# Design review of a helical minibinder against a SUKH-1 protein

## The starting design and its site

The starting design was an 87-residue minibinder that laid two helices against its target, an SMI1/KNR4 family (SUKH-1) protein from Flavobacteriaceae. All structures and binding effects described here were computed, not measured.

Target sequence: MKKIQLIQGGEPISPEELEKFVNEFELKLPNLYKSFILASNGGYPNLSAFGNPYEDGSEVDSFYAITMVDNDKVDDLVISSRDVIKTHQILEKNLSSHFYPFADDIGGAKFCFSMNDLDFGSVYLIFLDGTTDEPTFICDSFEEFINGLEDIEIYEED

Starting binder sequence: KNVGGMTEEEFRAIVQKYLQKFREARKKSHDRVMRAWKKYQRRVAEEGPSSEAYNDLRNEISEIERDFAQERREIGAAFVEEVRERA

In silico complex, binder last:
């Protein structure tokens, strides 16, 4: 898996803390995502473009941090997976119970894993604001997602 | 349909207006973050890694985050005020 650098993430969490979070929200998460979170708990990536963002591609704004408590008093410097899931559950009708949001794109959509057995770990881009709910398939795994991240400059015109 | 003195169509138009403002603010913030990363990476390539270089990046990202948070609050307040004026 490509080495992506993150900055301004959340506090490190232990494997035991991650397991508590997974059990609390009844999640099924890809193993490589769990390793990614344990190594660096969210933040702004140094490589953000998945495909050509000027065409059909997307761009990551930030990866969510996993936090162990509802604490809106933490500086608001990092987006918490816990807070996104709770907002998602409030707004969701048919889609969000099968998706785990792990990152923001720059357009306001959420990168999500499917937790369905048929396409477990596939990555989708989803708007969770209730205005447009059609998921857009991105790739088959978190590993493929991370390995596909590039510097946006490779897509820029001269 | 009406929601507190406005049609559903009018409300959706207001929502779309402010969603576009949020998207623009986020893109501006993101572009600043990516430029900060590139400045850091060039510095590391030329001088090697150092705690000074890393702390400068952290401080720059923190400033960008504060600016975006303030812009987000201002856009949100404007949205609420516009909805109230039409209710």
């Amino acid at each position: 898996m490509k080495k992506i650098q993150l900055i301004q993430g959340g506090e490190p969490i232990s494997p035991e803390e991650l397991e508590k979070f997974v059990n609390e929200f009844e999640l099924k998460l890809p193993n490589l995502y769990k390793s990614f979170i344990l190594a660096s708990n969210g933040g702004y990536p140094n490589l953000s473009a998945f495909g050509n963002p000027y065409e059909d591609g997307s761009e990551v704004d930030s990866f969510y941090a996993i936090t162990m408590v509802d604490n809106d008093k933490v500086d608001d410097l990092v987006i918490s997976s816990r807070d996104v899931i709770k907002t998602h559950q409030i707004l969701e009708k048919n889609l969000s119970s099968h998706f785990y949001p792990f990152a923001d794109d720059i357009g306001g959509a959420k990168f999500c894993f499917s937790m369905n057995d048929l396409d477990f770990g596939s990555v989708y881009l989803i708007f969770l604001d209730g205005t447009t709910d059609e998921p857009t398939f991105i790739c088959d795994s978190f590993e493929e997602f991370i390995n596909g991240l590039e510097d946006i400059e490779i897509y820029e015109e001269d | 349909k009406n929601v507190g003195g406005m049609t559903e169509e009018e409300f959706r138009a207001i929502v779309q207006k402010y969603l576009q403002k949020f998207r623009e603010a986020r893109k501006k913030s993101h572009d600043r973050v990516m430029r900060a990363w590139k400045k850091y990476q060039r510095r590391v390539a030329e001088e090697g890694p150092s705690s000074e270089a890393y702390n400068d990046l952290r401080n720059e990202i923190s400033e960008i985050e504060r600016d975006f948070a303030q812009e987000r609050r201002e856009i949100g307040a404007a949205f609420v005020e516009e909805v109230r004026e039409r209710a």

On the binder's first helix, Arg26 formed salt bridges with target Asp61 and Asp104, His30 hydrogen-bonded to target Glu59 and Asp61, and both leaned on target Ile106. Binder Trp37 lay among target Gln5, Leu6, Ile7, Pro45 and Asn46, while binder Lys38 paired with target Asp151 and Glu153.

On the second helix, Tyr54 and Leu57 covered target Ile7. Binder Ile61, Ser62 and Glu65 gathered around target Gln8, with Ile61 and Glu65 also reaching target Tyr44.

## The first helix near target Glu59 and Ile106

Step 1 put arginine in place of binder Lys27, and this variant was predicted to bind better. The lysine had held no lasting contact, whereas the arginine formed a salt bridge with target Glu59 and rested against target Ile106. Its longer reach and flat guanidinium group may have suited an acid lying beside a hydrophobic residue. Although binder Arg26 lost its bridge to target Asp61, this variant became the baseline, the best design so far.

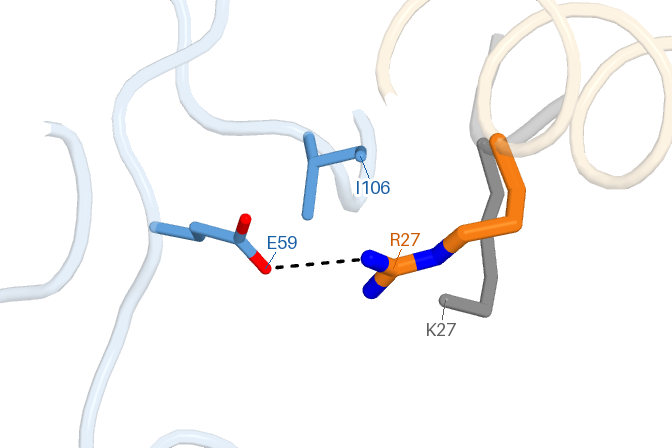
Arginine (orange) in place of binder Lys27 (gray), with target Glu59 and Ile106 in blue. Only one of the repeated predictions is pictured each time, with dashes for its possible hydrogen bonds; some don't hold up in repeat predictions, and the text doesn't count them.

Step 2 combined lysine in place of binder Arg27 with tryptophan in place of Met34. The pair appeared highly detrimental to predicted binding, and the binder could not be placed reliably on the target. The starting design had docked with Lys27, so suspicion fell mainly on the tryptophan. Methionine had only grazed target Pro45, Asn46 and Ser48, and a rigid indole may not have fitted there. The baseline stood.

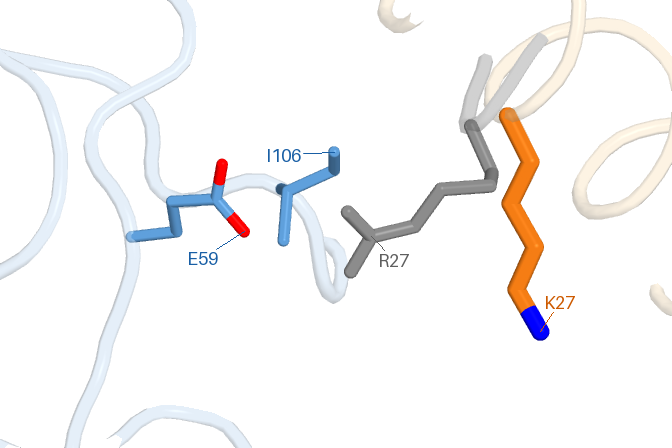
Lysine in place of binder Arg27 near target Glu59 and Ile106, with the variant laid onto the baseline pose.

Step 3 tried lysine in place of binder Met34 alone, a substitution expected to compromise binding severely. The methionine's light contacts gave way to a salt bridge with target Glu59, which did not by itself explain the loss. The lysine may have competed with binder Arg27 for that acid, or carried a charge into a partly buried spot. Methionine was retained.

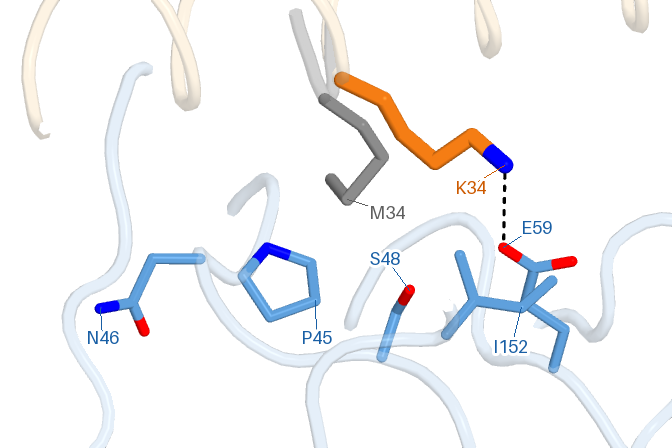
Lysine in place of binder Met34, with target Pro45, Asn46, Ser48, Glu59 and Ile152.

In step 4, with asparagine in place of binder Arg26 and phenylalanine in place of Tyr54, the interface was predicted to bind worse. Arginine had lain against target Ile106 and hydrogen-bonded to the backbone of target Asp105, while asparagine offered only hydrogen bonding to the Ile106 backbone. Phenylalanine covered target Ile7 as tyrosine had. Losing a long, positive side chain beside an acidic patch seemed the likelier cause, though neither substitution was tested alone. Both were dropped.

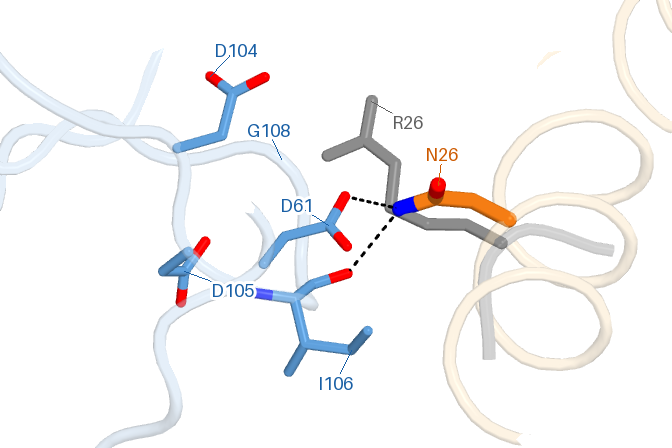
Asparagine in place of binder Arg26, with target Asp61, Asp104, Asp105, Ile106 and Gly108.

## The surface around target Ile7, Gln8 and Tyr44

Step 5 introduced phenylalanine in place of binder Ile61 and aspartate in place of Glu65. Together they appeared very damaging to modelled binding, leaving no trustworthy arrangement of the complex. Isoleucine had fitted against target Gln8 and Tyr44, and glutamate had hydrogen-bonded to both. The ring may have crowded that surface, or the shorter acid may have fallen short of its partners. Neither was kept.

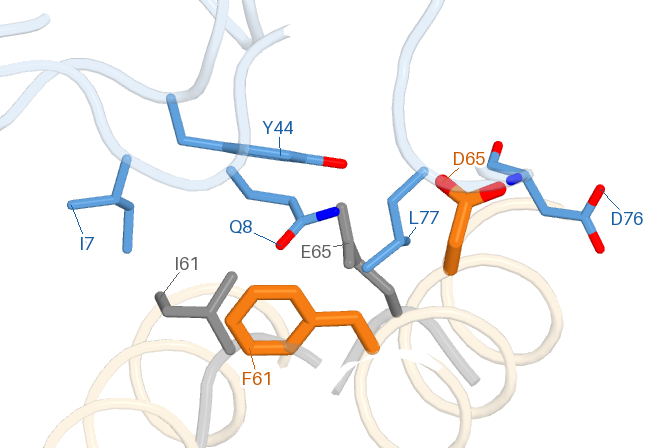
Phenylalanine in place of binder Ile61 and aspartate in place of Glu65, with target Ile7, Gln8, Tyr44, Asp76 and Leu77.

Step 6 used isoleucine in place of binder Lys38 and leucine in place of Ile61. If both were made, binding would be expected to suffer greatly. No dependable pose emerged, and the baseline was unchanged. Isoleucine could not reproduce the lysine's salt bridges to target Asp151 and Glu153, while leucine presented a differently branched shape to target Gln8 and Tyr44. The lost charge was the larger chemical change, but either could have contributed.

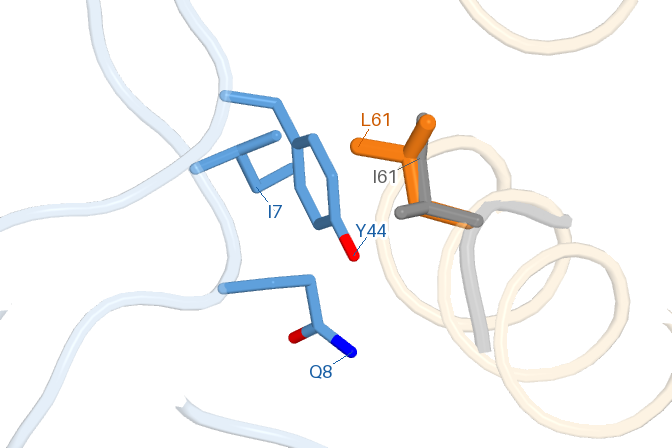
Leucine in place of binder Ile61 near target Ile7, Gln8 and Tyr44, with the variant laid onto the baseline pose.

For step 7, with valine in place of binder Trp37 and isoleucine in place of Leu57, the predicted binding was far worse. The variant found no convincing position on the target and was set aside. Tryptophan had spanned two target loops and hydrogen-bonded to the backbone at target Tyr44 and Pro45. Valine had neither the breadth nor a side-chain donor to do the same. That was a plausible cause, although altered packing between binder position 57 and target Ile7 could not be excluded.

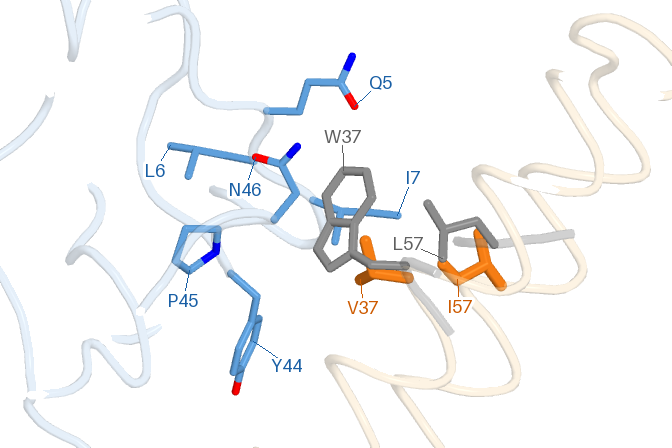
Valine in place of binder Trp37 and isoleucine in place of Leu57, with target Gln5, Leu6, Ile7, Tyr44, Pro45 and Asn46.

## Both helices, from target Gln8 to Ile106

Step 8 paired tyrosine in place of binder Asp31 with valine in place of Ile61, and the combination appeared beneficial to predicted binding. Aspartate had lacked a stable partner, but tyrosine hydrogen-bonded to target Glu59 and lay against it and target Ile106 and Ile152. Valine kept the contacts with target Gln8 and Tyr44 and added target Ile7.

Nearby, binder Arg26 traded its hydrogen bond to target Asp105 for a renewed bridge to target Asp61, and binder Arg27 lost its bridge to target Glu59. Replacing an acid with a polar aromatic ring beside an acidic surface plausibly helped, though the valine's share could not be separated. Both substitutions entered the baseline.

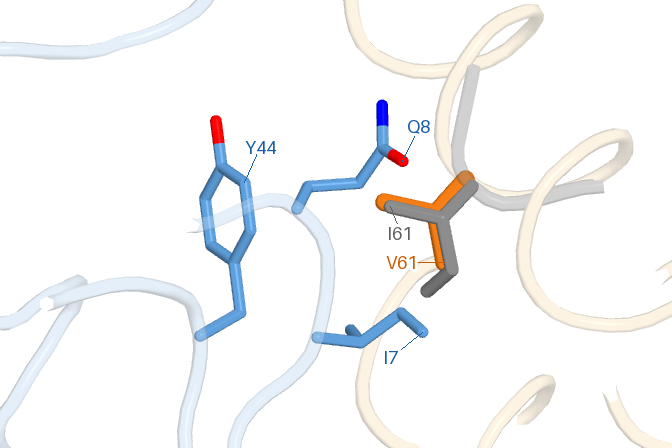
Valine in place of binder Ile61, with target Ile7, Gln8 and Tyr44.

Step 9 put methionine in place of binder Arg27 and threonine in place of Ser62, changes expected to leave binding essentially untouched. Methionine rested on target Ile106 as arginine had, and threonine's hydroxyl preserved the hydrogen bond to target Gln8. With binder Tyr31 now engaging target Glu59, position 27 seemed to need a long side chain more than a charge. The baseline kept Arg27 and Ser62.

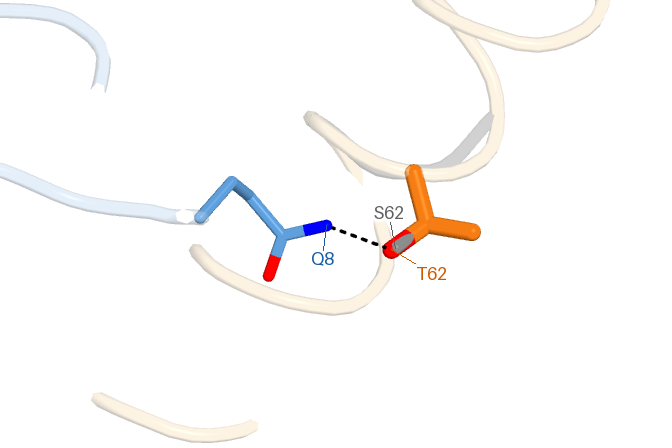
Threonine in place of binder Ser62, with target Gln8.

The step 10 variant, with lysine in place of binder Arg26 and tyrosine in place of Arg72, was predicted to bind better. Lysine kept the salt bridges to target Asp61 and Asp104 and extended its packing from target Ile106 to Asp61, Gly107 and Gly108. Binder His30 also settled against target Asp61. Tyrosine reached target Leu77 from a position that had made no persistent contact. A closer fit for the slimmer lysine, the added hydrophobic cover, or both could have accounted for the gain. This variant became the baseline.

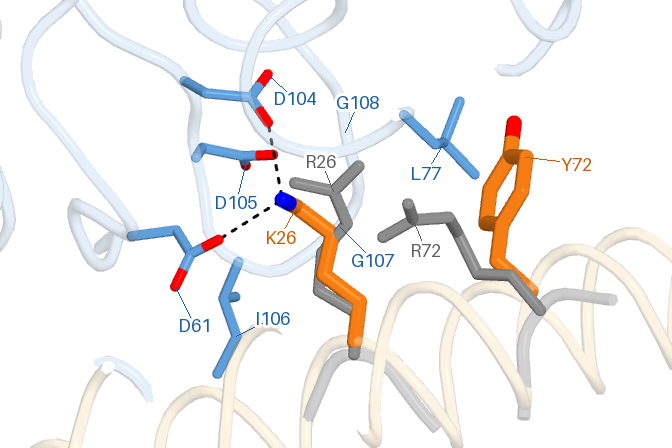
Lysine in place of binder Arg26 and tyrosine in place of Arg72, with target Asp61, Leu77 and Asp104 through Gly108.

## The charged side chains along the interface

Step 11 tested isoleucine in place of binder Glu65, which appeared inconsequential for computed binding. In this baseline, glutamate had hydrogen-bonded to target Gln8 and Tyr44 and formed a salt bridge with target Arg82. Isoleucine gave those up and lay against target Tyr44 and Leu77. Binder Met34 gained contact with target Ser48, as did binder Arg58 with target Gln8, while binder Val33 and Val61 lost touch with target Tyr44. The gains and losses seemed to balance, and glutamate stayed.

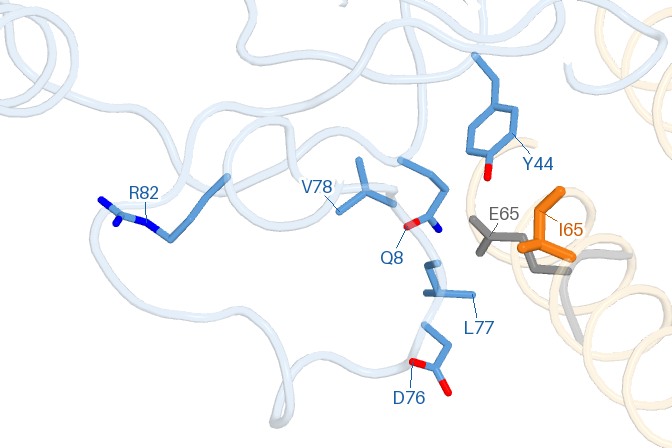
Isoleucine in place of binder Glu65, with target Gln8, Tyr44, Asp76, Leu77, Val78 and Arg82.

Step 12 combined arginine in place of binder Lys38 with isoleucine in place of Glu65. If both were made, the prediction was that binding would be badly compromised. Lysine had bridged to target Asp151 and Glu153, but arginine turned up at target Asp61 and Ile106, indicating a shifted pose. Binder Ile65 had no consistent partner, and binder Arg27, His30 and Tyr31 each lost an interaction.

Since the isoleucine alone had made little difference, the arginine was implicated, at least in this pairing. Positive charge alone was apparently insufficient at position 38. The baseline held.

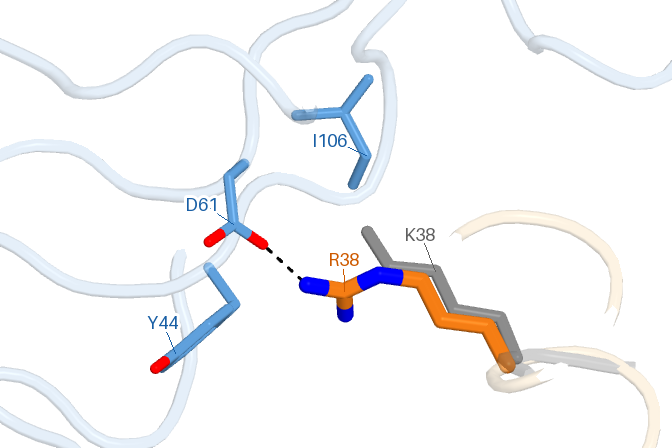
Arginine in place of binder Lys38, with target Tyr44, Asp61 and Ile106 and the baseline binder laid onto the variant's pose.

In step 13, with arginine in place of binder Lys26 and phenylalanine in place of Arg73, the interface was predicted to bind much worse. Its geometry was too uncertain to interpret. Lysine had been nestled by target Asp61 and Asp104, but arginine had served there in earlier baselines, which cast more suspicion on the phenylalanine. Yet binder Arg73 had only brushed target Asp75, so the contacts did not explain so large a loss. Neither substitution was adopted.

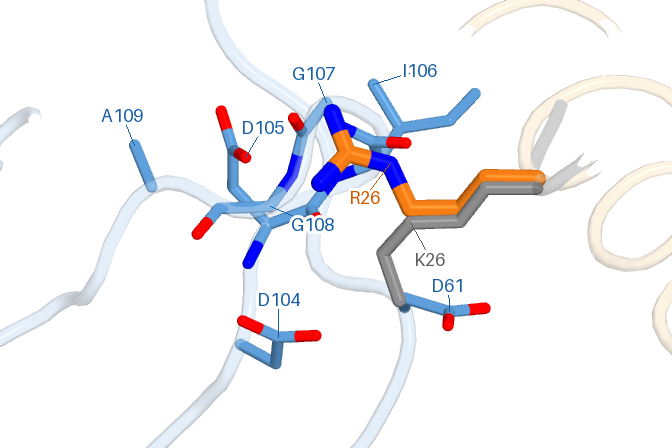
Arginine in place of binder Lys26 near target Asp61 and Asp104 through Ala109, with the variant laid onto the baseline pose.

Step 14, aspartate in place of binder Arg58, appeared detrimental to predicted binding. Arginine had merely skimmed target Ile7 and Gln8. Aspartate hydrogen-bonded to that glutamine, but binder Glu65 lost its own bond to it. Farther away, binder Lys26 lost its packing against target Gly108, and binder His30 its packing against target Asp61. The new bonding may have come at the cost of the overall fit, and arginine was retained.

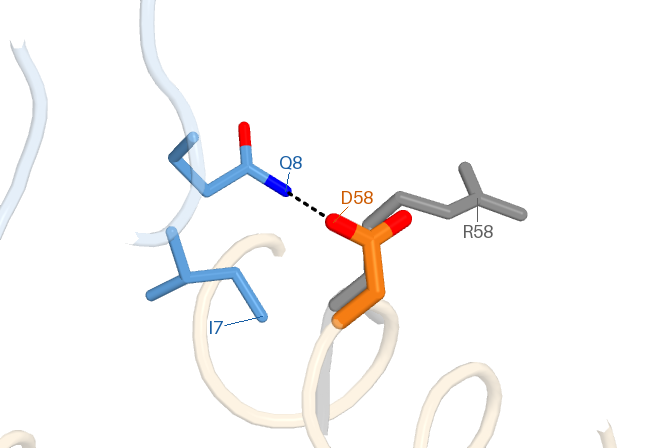
Aspartate in place of binder Arg58, with target Ile7 and Gln8.

Step 15 put glutamine in place of binder Arg27 and valine in place of Lys38, a pair expected to weaken binding sharply. No credible complex was obtained, and the baseline remained. Position 27 had tolerated uncharged methionine, although glutamine might have covered target Ile106 less well. The likelier cause, as in step 6, was removal of the lysine that bridged to target Asp151 and Glu153.

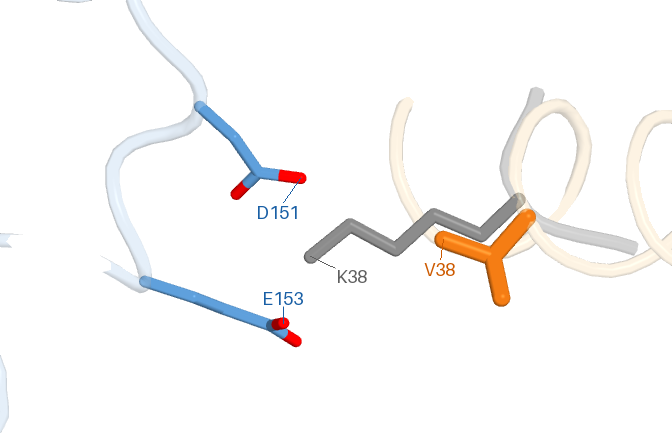
Valine in place of binder Lys38 near target Asp151 and Glu153, with the variant laid onto the baseline pose.

## The whole interface

The best design was the step 10 variant, which had a confidently modelled interface and was predicted to bind far better than the start. It carried lysine in place of Arg26, arginine in place of Lys27, tyrosine in place of Asp31, valine in place of Ile61 and tyrosine in place of Arg72. Its unchanged Arg23 also formed a salt bridge with target Asp129.

Final binder sequence: KNVGGMTEEEFRAIVQKYLQKFREAKRKSHYRVMRAWKKYQRRVAEEGPSSEAYNDLRNEVSEIERDFAQEYREIGAAFVEEVRERA

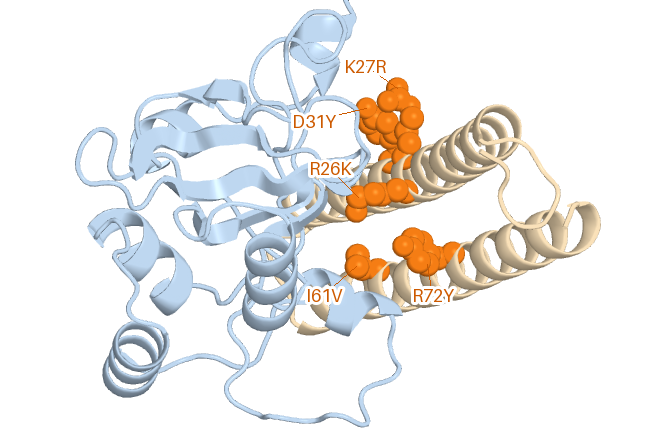
The final complex, with the target in pale blue, the binder in pale orange and the side chains that differ from the start as orange spheres.

On the binder's first helix, the predictions favored lysine at 26 facing target Asp61 and Asp104, tryptophan at 37 across the target loops, and lysine at 38 facing target Asp151 and Glu153. Between them, the preferred design covered target Ile106 with a long side chain at 27, tyrosine at 31 and His30, which was never varied. On the second helix, the predictions favored a compact, beta-branched residue at 61 and tyrosine at 72, while hydrophobic residues at 54 and 57 and a hydroxyl at 62 held target Ile7 and Gln8. Position 65 accepted glutamate or isoleucine.

The predictions disfavored variants that replaced binder Trp37 or Lys38, even with arginine for the latter. They also went against asparagine at 26, lysine or tryptophan at 34, aspartate at 58 or 65, phenylalanine or leucine at 61, and phenylalanine at 73. Most of these preferences came from paired substitutions and remained provisional for any one position. Lys34 and Asp58 were each tested alone, and both suggested that a new salt bridge or hydrogen bond was no assurance of better predicted binding.